# Design review: a nanobody against a polyhydroxyalkanoic acid system protein

The target was a polyhydroxyalkanoic acid system protein from Thermotogae.

Target sequence: MKELSVIIEHTLGIEEAIKRLNKKIEELKSEYEGKFALDSTWEDDSLRFRLKAAGMKTEGSVKFADSTVTLSGKLPLTLAAFRGRIESTLRAELLKVLCDCD

Starting nanobody, numbered sequentially along the chain: QVQLVESGGGLVQPGGSLRLSCVASGFTYSPGSGTAIGWFRQAPGKEREGLSLITMDDSGATSYSDSVKGRFTISRDNAKNTVYLQMNSLKPEDTAVYYCVAGFLEGFLLDAYWGQGTQVTVSS

Nothing was measured in the lab, and every structure and outcome here came from computational prediction.

## 1. Position 110

The first variant put tryptophan in place of Leu110, a binder CDR3 residue resting against the target's Tyr32 and Phe36. It ranked worse than the starting design, which remained the reference. No reliable pose emerged, so crowding by the larger ring was only a possible explanation.

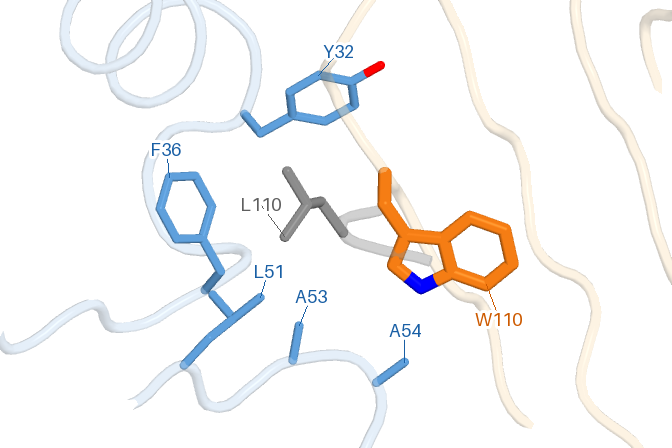
Tryptophan (orange) in place of Leu110 (gray), overlaid on the reference pose, with target residues including Tyr32 and Phe36 in blue. These views use one predicted model apiece and draw its polar contacts as dashes; the text goes by what most predictions agree on, which may be fewer bonds.

## 2. Position 109

Glutamine went in place of CDR3's Leu109, which grazed target Ala53, Ala54 and Met56. Binding was predicted to be weaker. The complex could not be modelled with confidence, but a polar amide may have suited these nonpolar neighbours poorly.

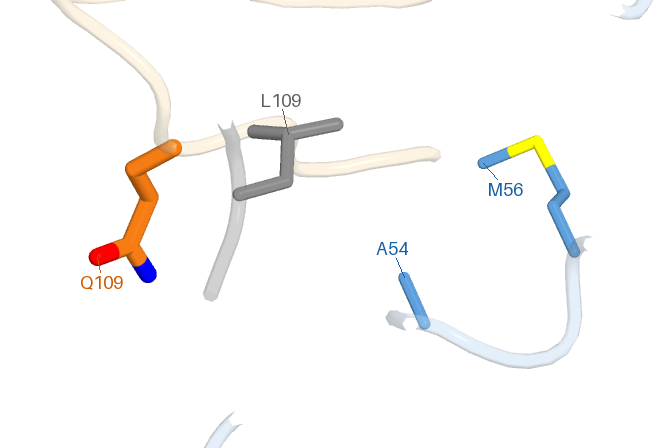
Glutamine in place of Leu109, beside target Ala54 and Met56.

## 3. Positions 106 and 113

CDR3 received asparagine in place of Glu106, which brushed target Thr89, and phenylalanine in place of Tyr113, which had no lasting contact. The variant ranked about level with the reference and was not kept. Neither new residue engaged the target steadily, which probably explained the tie, although binder Phe108 gained contact with target Leu28.

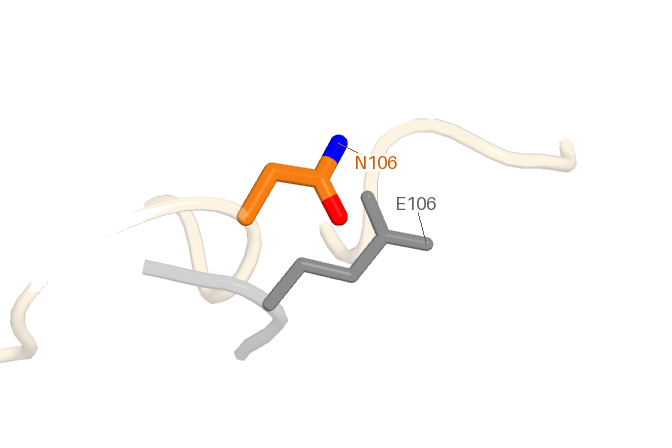
Asparagine in place of Glu106, overlaid in the variant's pose, with no target residue close enough to draw.

## 4. Positions 57 and 108

This variant had glycine in place of CDR2's Asp57, which formed a salt bridge with target Arg85, and tyrosine in place of CDR3's Phe108, which lay against target Leu90. It scored below the reference and gave no dependable pose. Losing the charge pair or bringing a hydroxyl to a nonpolar contact could each have been responsible.

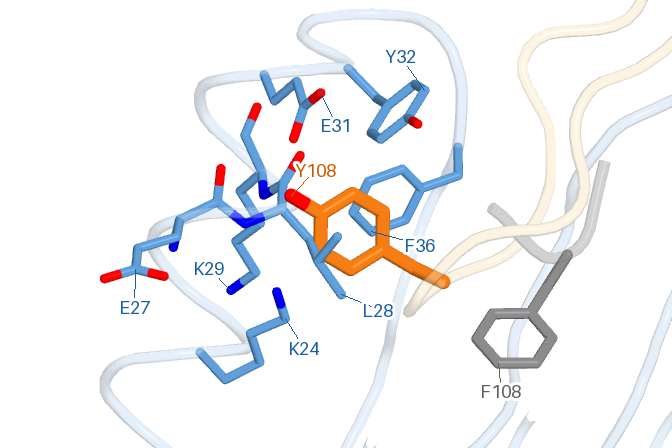
Tyrosine in place of Phe108, overlaid on the reference pose near target Lys24, Leu28 and Tyr32.

## 5. Position 111

Serine was tried in place of CDR3's Asp111, which touched target Tyr32 and paired with target Lys35. The edit was expected to reduce affinity. The resulting pose was uncertain, but a short, neutral serine cannot form a salt bridge, and this reference may have depended on that one.

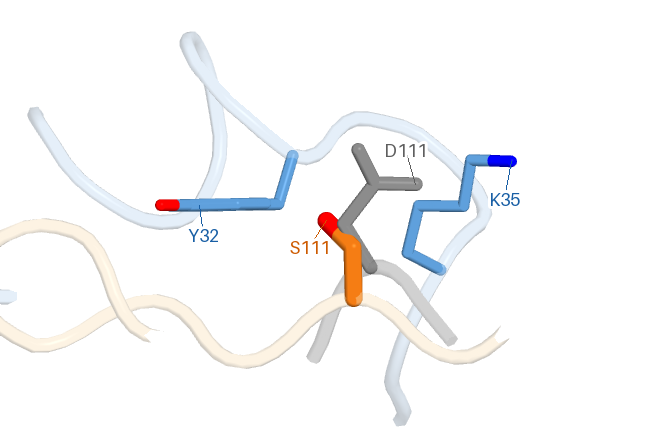
Serine in place of Asp111, overlaid on the reference pose beside target Tyr32 and Lys35.

## 6. Positions 59 and 61

CDR2 took glutamine in place of Ser59 and aspartate in place of Ala61, residues that only skimmed target Arg85 and Phe82, respectively. Predicted to bind more tightly, this variant became the reference.

Asp61 formed a salt bridge with target Arg85, while Gln59 hardly reached it. Binder Ser63 also gained a hydrogen bond to the backbone of target Ala81. The new charge pair was the likeliest cause, though the edits were not tested separately.

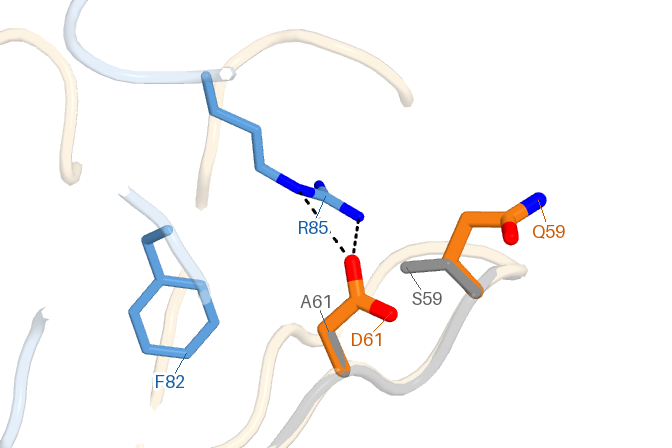
Aspartate in place of Ala61 and glutamine in place of Ser59, overlaid in the variant's pose by target Phe82 and Arg85.

## 7. Positions 53 and 61

Tryptophan went in place of CDR2's Leu53, which nestled against target Thr78, Leu79 and Phe82, and methionine in place of Asp61, a partner of target Arg85. The pair ranked worse, and the binder could not be placed reliably. Excess bulk at position 53 was a plausible cause, perhaps compounded by the lost charge.

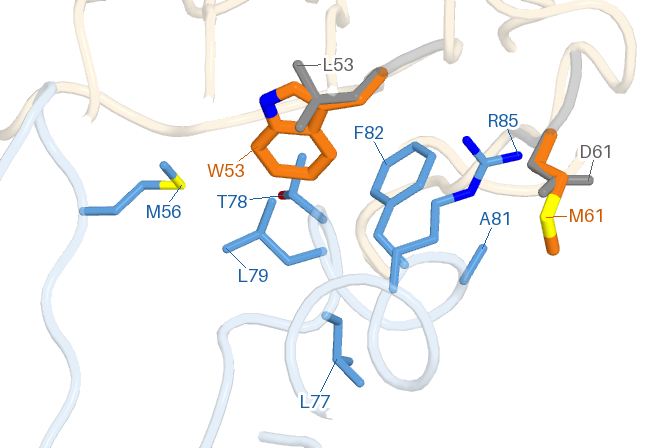
Tryptophan in place of Leu53 and methionine in place of Asp61, overlaid on the reference pose near target Thr78, Leu79, Phe82 and Arg85.

## 8. Position 103

Leucine was put in place of Gly103, a CDR3 residue without steady target contact. The variant scored far above the reference and replaced it.

Leu103 settled against target Met56, probably filling nonpolar space that glycine had left empty. Other contacts shifted too: binder Thr55 moved from target Phe82 to Ala81, and binder Leu105 and Phe108 reached target Thr89 and Lys24, respectively. Binder Asp66 left target Leu77, and binder Leu110 left target Tyr32.

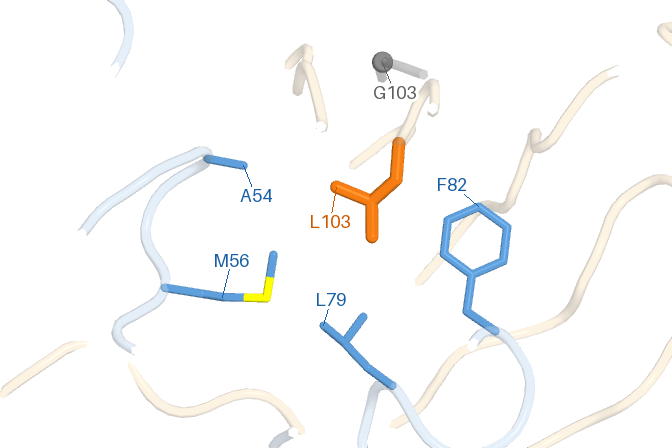
Leucine in place of Gly103, among target Ala54, Met56, Leu79 and Phe82.

## 9. Positions 106 and 110

The edits were arginine in place of Glu106, which had no stable partner, and methionine in place of Leu110, by then lying against target Ala54 and Phe82. Together they were expected to enhance affinity, and both were carried forward.

Met110 contacted target Met56 and Phe82, while Arg106 found no lasting partner. Binder Leu53 lost target Thr78, and binder Asp111 lost its bridge to target Lys35. Flexible methionine may have fitted the hydrophobic patch better, but an effect of the charge reversal could not be excluded.

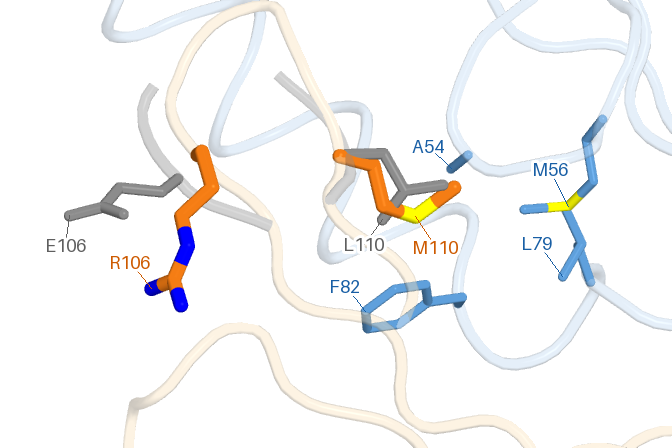
Methionine in place of Leu110 and arginine in place of Glu106, with target Ala54, Met56, Leu79 and Phe82.

## 10. Positions 59 and 107

This variant carried tyrosine in place of Gln59, which grazed target Arg85, and arginine in place of CDR3's Gly107, which lightly touched target Thr89, Leu90 and Glu93. It was predicted to bind more weakly.

Tyr59 stayed peripheral. Arg107 bridged to target Glu31 and leaned on target Glu93, but sat near the target's positive Lys24, and binder Met110 lost target Met56. Repulsion and disturbed packing may have outweighed the new salt bridge.

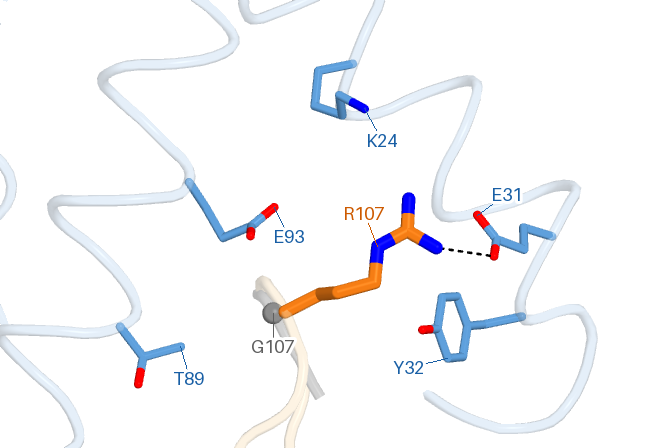
Arginine in place of Gly107, near target Lys24, Glu31 and Glu93.

## 11. Positions 107 and 112

Tyrosine went in place of Gly107, which skirted the target helix around Glu93, and methionine in place of CDR3's Ala112, which touched target Ala54. Predicted affinity was essentially unchanged, and the reference stood.

The binder adopted a different pose. Tyr107 met target Lys24, Leu28, Glu93 and Val97, with a backbone hydrogen bond to that glutamate, while Met112 met target Leu79. The variant seemed to trade one fit for a comparable one.

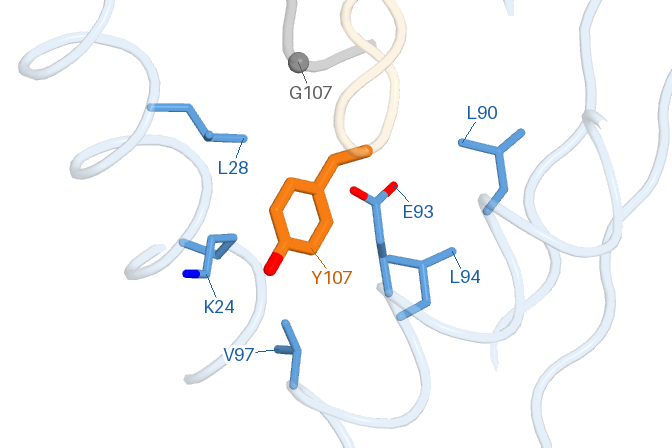
Tyrosine in place of Gly107, overlaid in the variant's pose near target Lys24, Leu28, Glu93 and Val97.

## 12. Positions 103 and 110

Two starting residues returned: glycine in place of Leu103, which contacted target Met56, and leucine in place of Met110, which contacted target Met56 and Phe82. The variant ranked far worse.

Gly103 held no steady contact, and Leu110 only brushed target Lys35, Leu51, Ala53 and Ala54. In agreement with variant 8, uncovering target Met56 appeared costly.

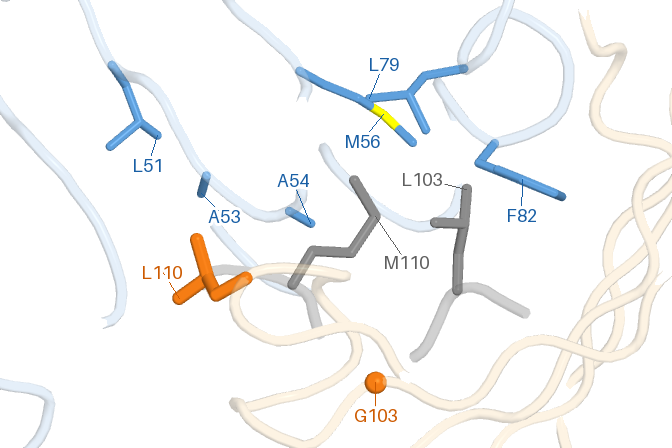
Glycine in place of Leu103 and leucine in place of Met110, near target Ala54, Met56 and Phe82.

## 13. Positions 61 and 108

Valine stood in place of Asp61, which paired with target Arg85, and leucine in place of Phe108, whose ring lay among target Lys24, Leu28, Leu90, Glu93, Leu94 and Val97. These edits were expected to reduce affinity sharply.

Val61 touched target Ala81 instead. Leu108 kept only target Leu28, Leu90 and Glu93, suggesting that it underfilled this helical groove. Binder Thr55 and Met110 lost their packing against target Arg85 and Met56, respectively, and new contacts from binder Gly32 and Leu53 apparently did not compensate. Either edit could have contributed.

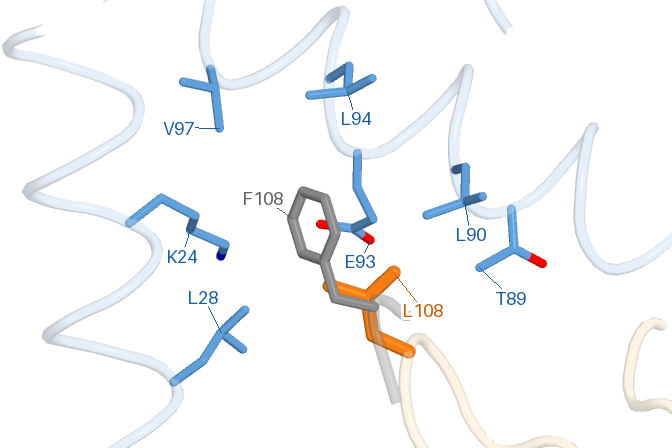
Leucine in place of Phe108, among target Lys24, Leu28, Leu90, Glu93, Leu94 and Val97.

## 14. Positions 36 and 61

The binder received phenylalanine in place of CDR1's Ala36, which touched target Phe82, and tyrosine in place of Asp61, which bridged to target Arg85. It scored far below the reference.

Phe36 still met target Phe82, but Tyr61 only skimmed target Phe82 and Arg85. Binder Gly50 lost its backbone hydrogen bond to target Thr78, and contacts shifted at binder Leu53, Thr55 and Ser63. The added bulk may have pushed this face out of register.

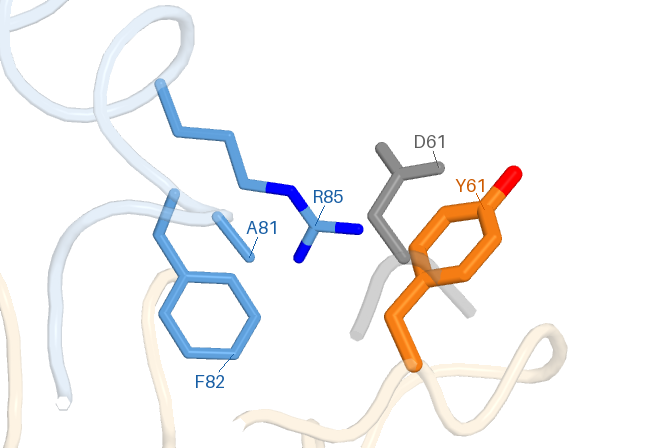
Tyrosine in place of Asp61, beside target Ala81, Phe82 and Arg85.

## 15. Positions 53 and 61

Isoleucine went in place of Leu53, which rested on target Leu79 and Phe82, and phenylalanine in place of Asp61, the partner of target Arg85. The variant scored about the same and was not adopted.

Ile53 contacted target Thr78, Leu79, Ala81 and Phe82, while Phe61 only grazed target Ala81. Binder Thr55 stopped packing against target Arg85, but the backbone of binder Gly32 hydrogen-bonded to that arginine, and binder Ser63 bonded to the backbone of target Ala80. These gains may have offset the missing salt bridge.

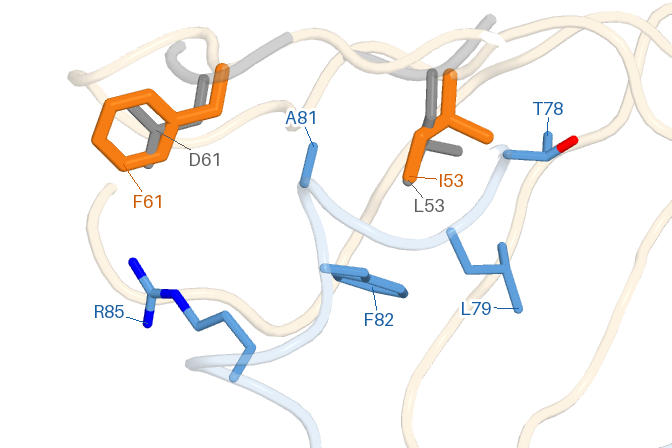
Isoleucine in place of Leu53 and phenylalanine in place of Asp61, with target Thr78, Leu79, Ala81, Phe82 and Arg85.

## 16. Position 107

Phenylalanine was tried in place of Gly107, which made only glancing contact with target Thr89, Leu90 and Glu93. Much weaker binding was predicted.

Phe107 lay against target Lys24, Leu28, Glu93 and Leu94, all partners of binder Phe108, which lost target Val97. Binder Leu53 and Arg106 picked up target Thr78 and Tyr32, respectively. The adjacent rings probably competed for one groove, a conflict that variant 11 may have escaped by changing pose.

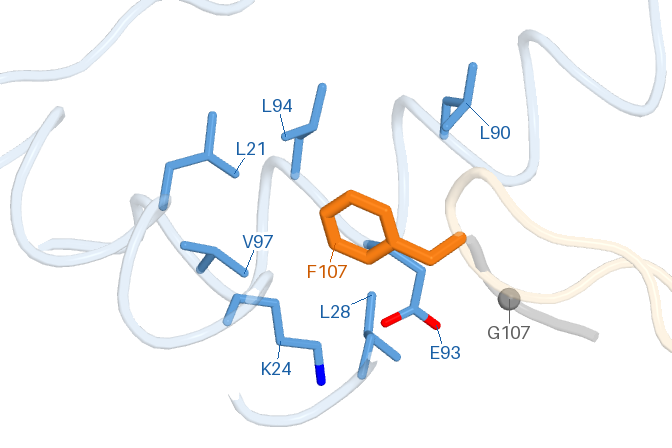
Phenylalanine in place of Gly107, near target Lys24, Leu28, Glu93, Leu94 and Val97.

## The resulting design and the target's preferences

Variant 9 was the best overall and ranked far better than the start, with a confidently predicted interface. It carried Gln59, Asp61, Leu103, Arg106 and Met110.

Final sequence: QVQLVESGGGLVQPGGSLRLSCVASGFTYSPGSGTAIGWFRQAPGKEREGLSLITMDDQGDTSYSDSVKGRFTISRDNAKNTVYLQMNSLKPEDTAVYYCVALFLRGFLMDAYWGQGTQVTVSS

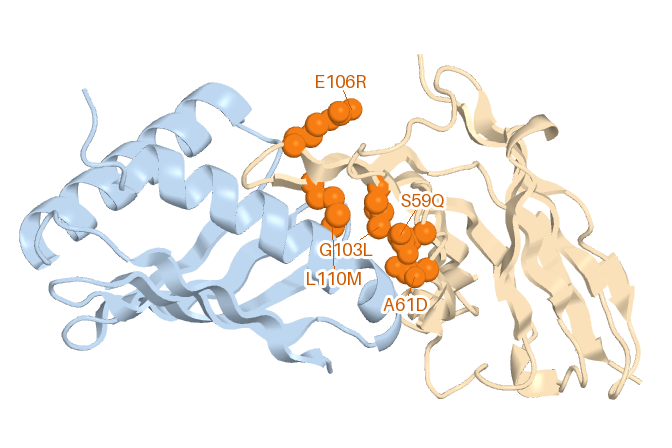
The final complex, with the target pale blue, the binder pale orange and side chains differing from the start as orange spheres.

The predictions favored nonpolar cover over target Met56 and Phe82. Binder Leu103 had the clearest support, while Met110 entered only as part of a pair. Binder Leu105, Leu109 and Ala112 extended the hydrophobic surface to target Ile86, Phe36 and Ala54, respectively. The helical groove around target Leu28 and Leu90 appeared best served by binder Phe108, with glycine beside it at 107.

Around target Arg85, the predictions favored binder Asp57 and Asp61, supported by a hydrogen bond from Thr55, although Asp61 was replaceable in one combination. Leucine or isoleucine suited binder position 53, and framework Gly50 and Ser63 supplied hydrogen bonds to target Thr78.

Among single binder edits, the predictions argued against tryptophan at 110, glutamine at 109, phenylalanine at 107 and, at least in the starting design, serine at 111. Paired edits cautioned, less firmly, against large rings at 36 or 53, arginine at 107, and replacing Asp57 or Phe108.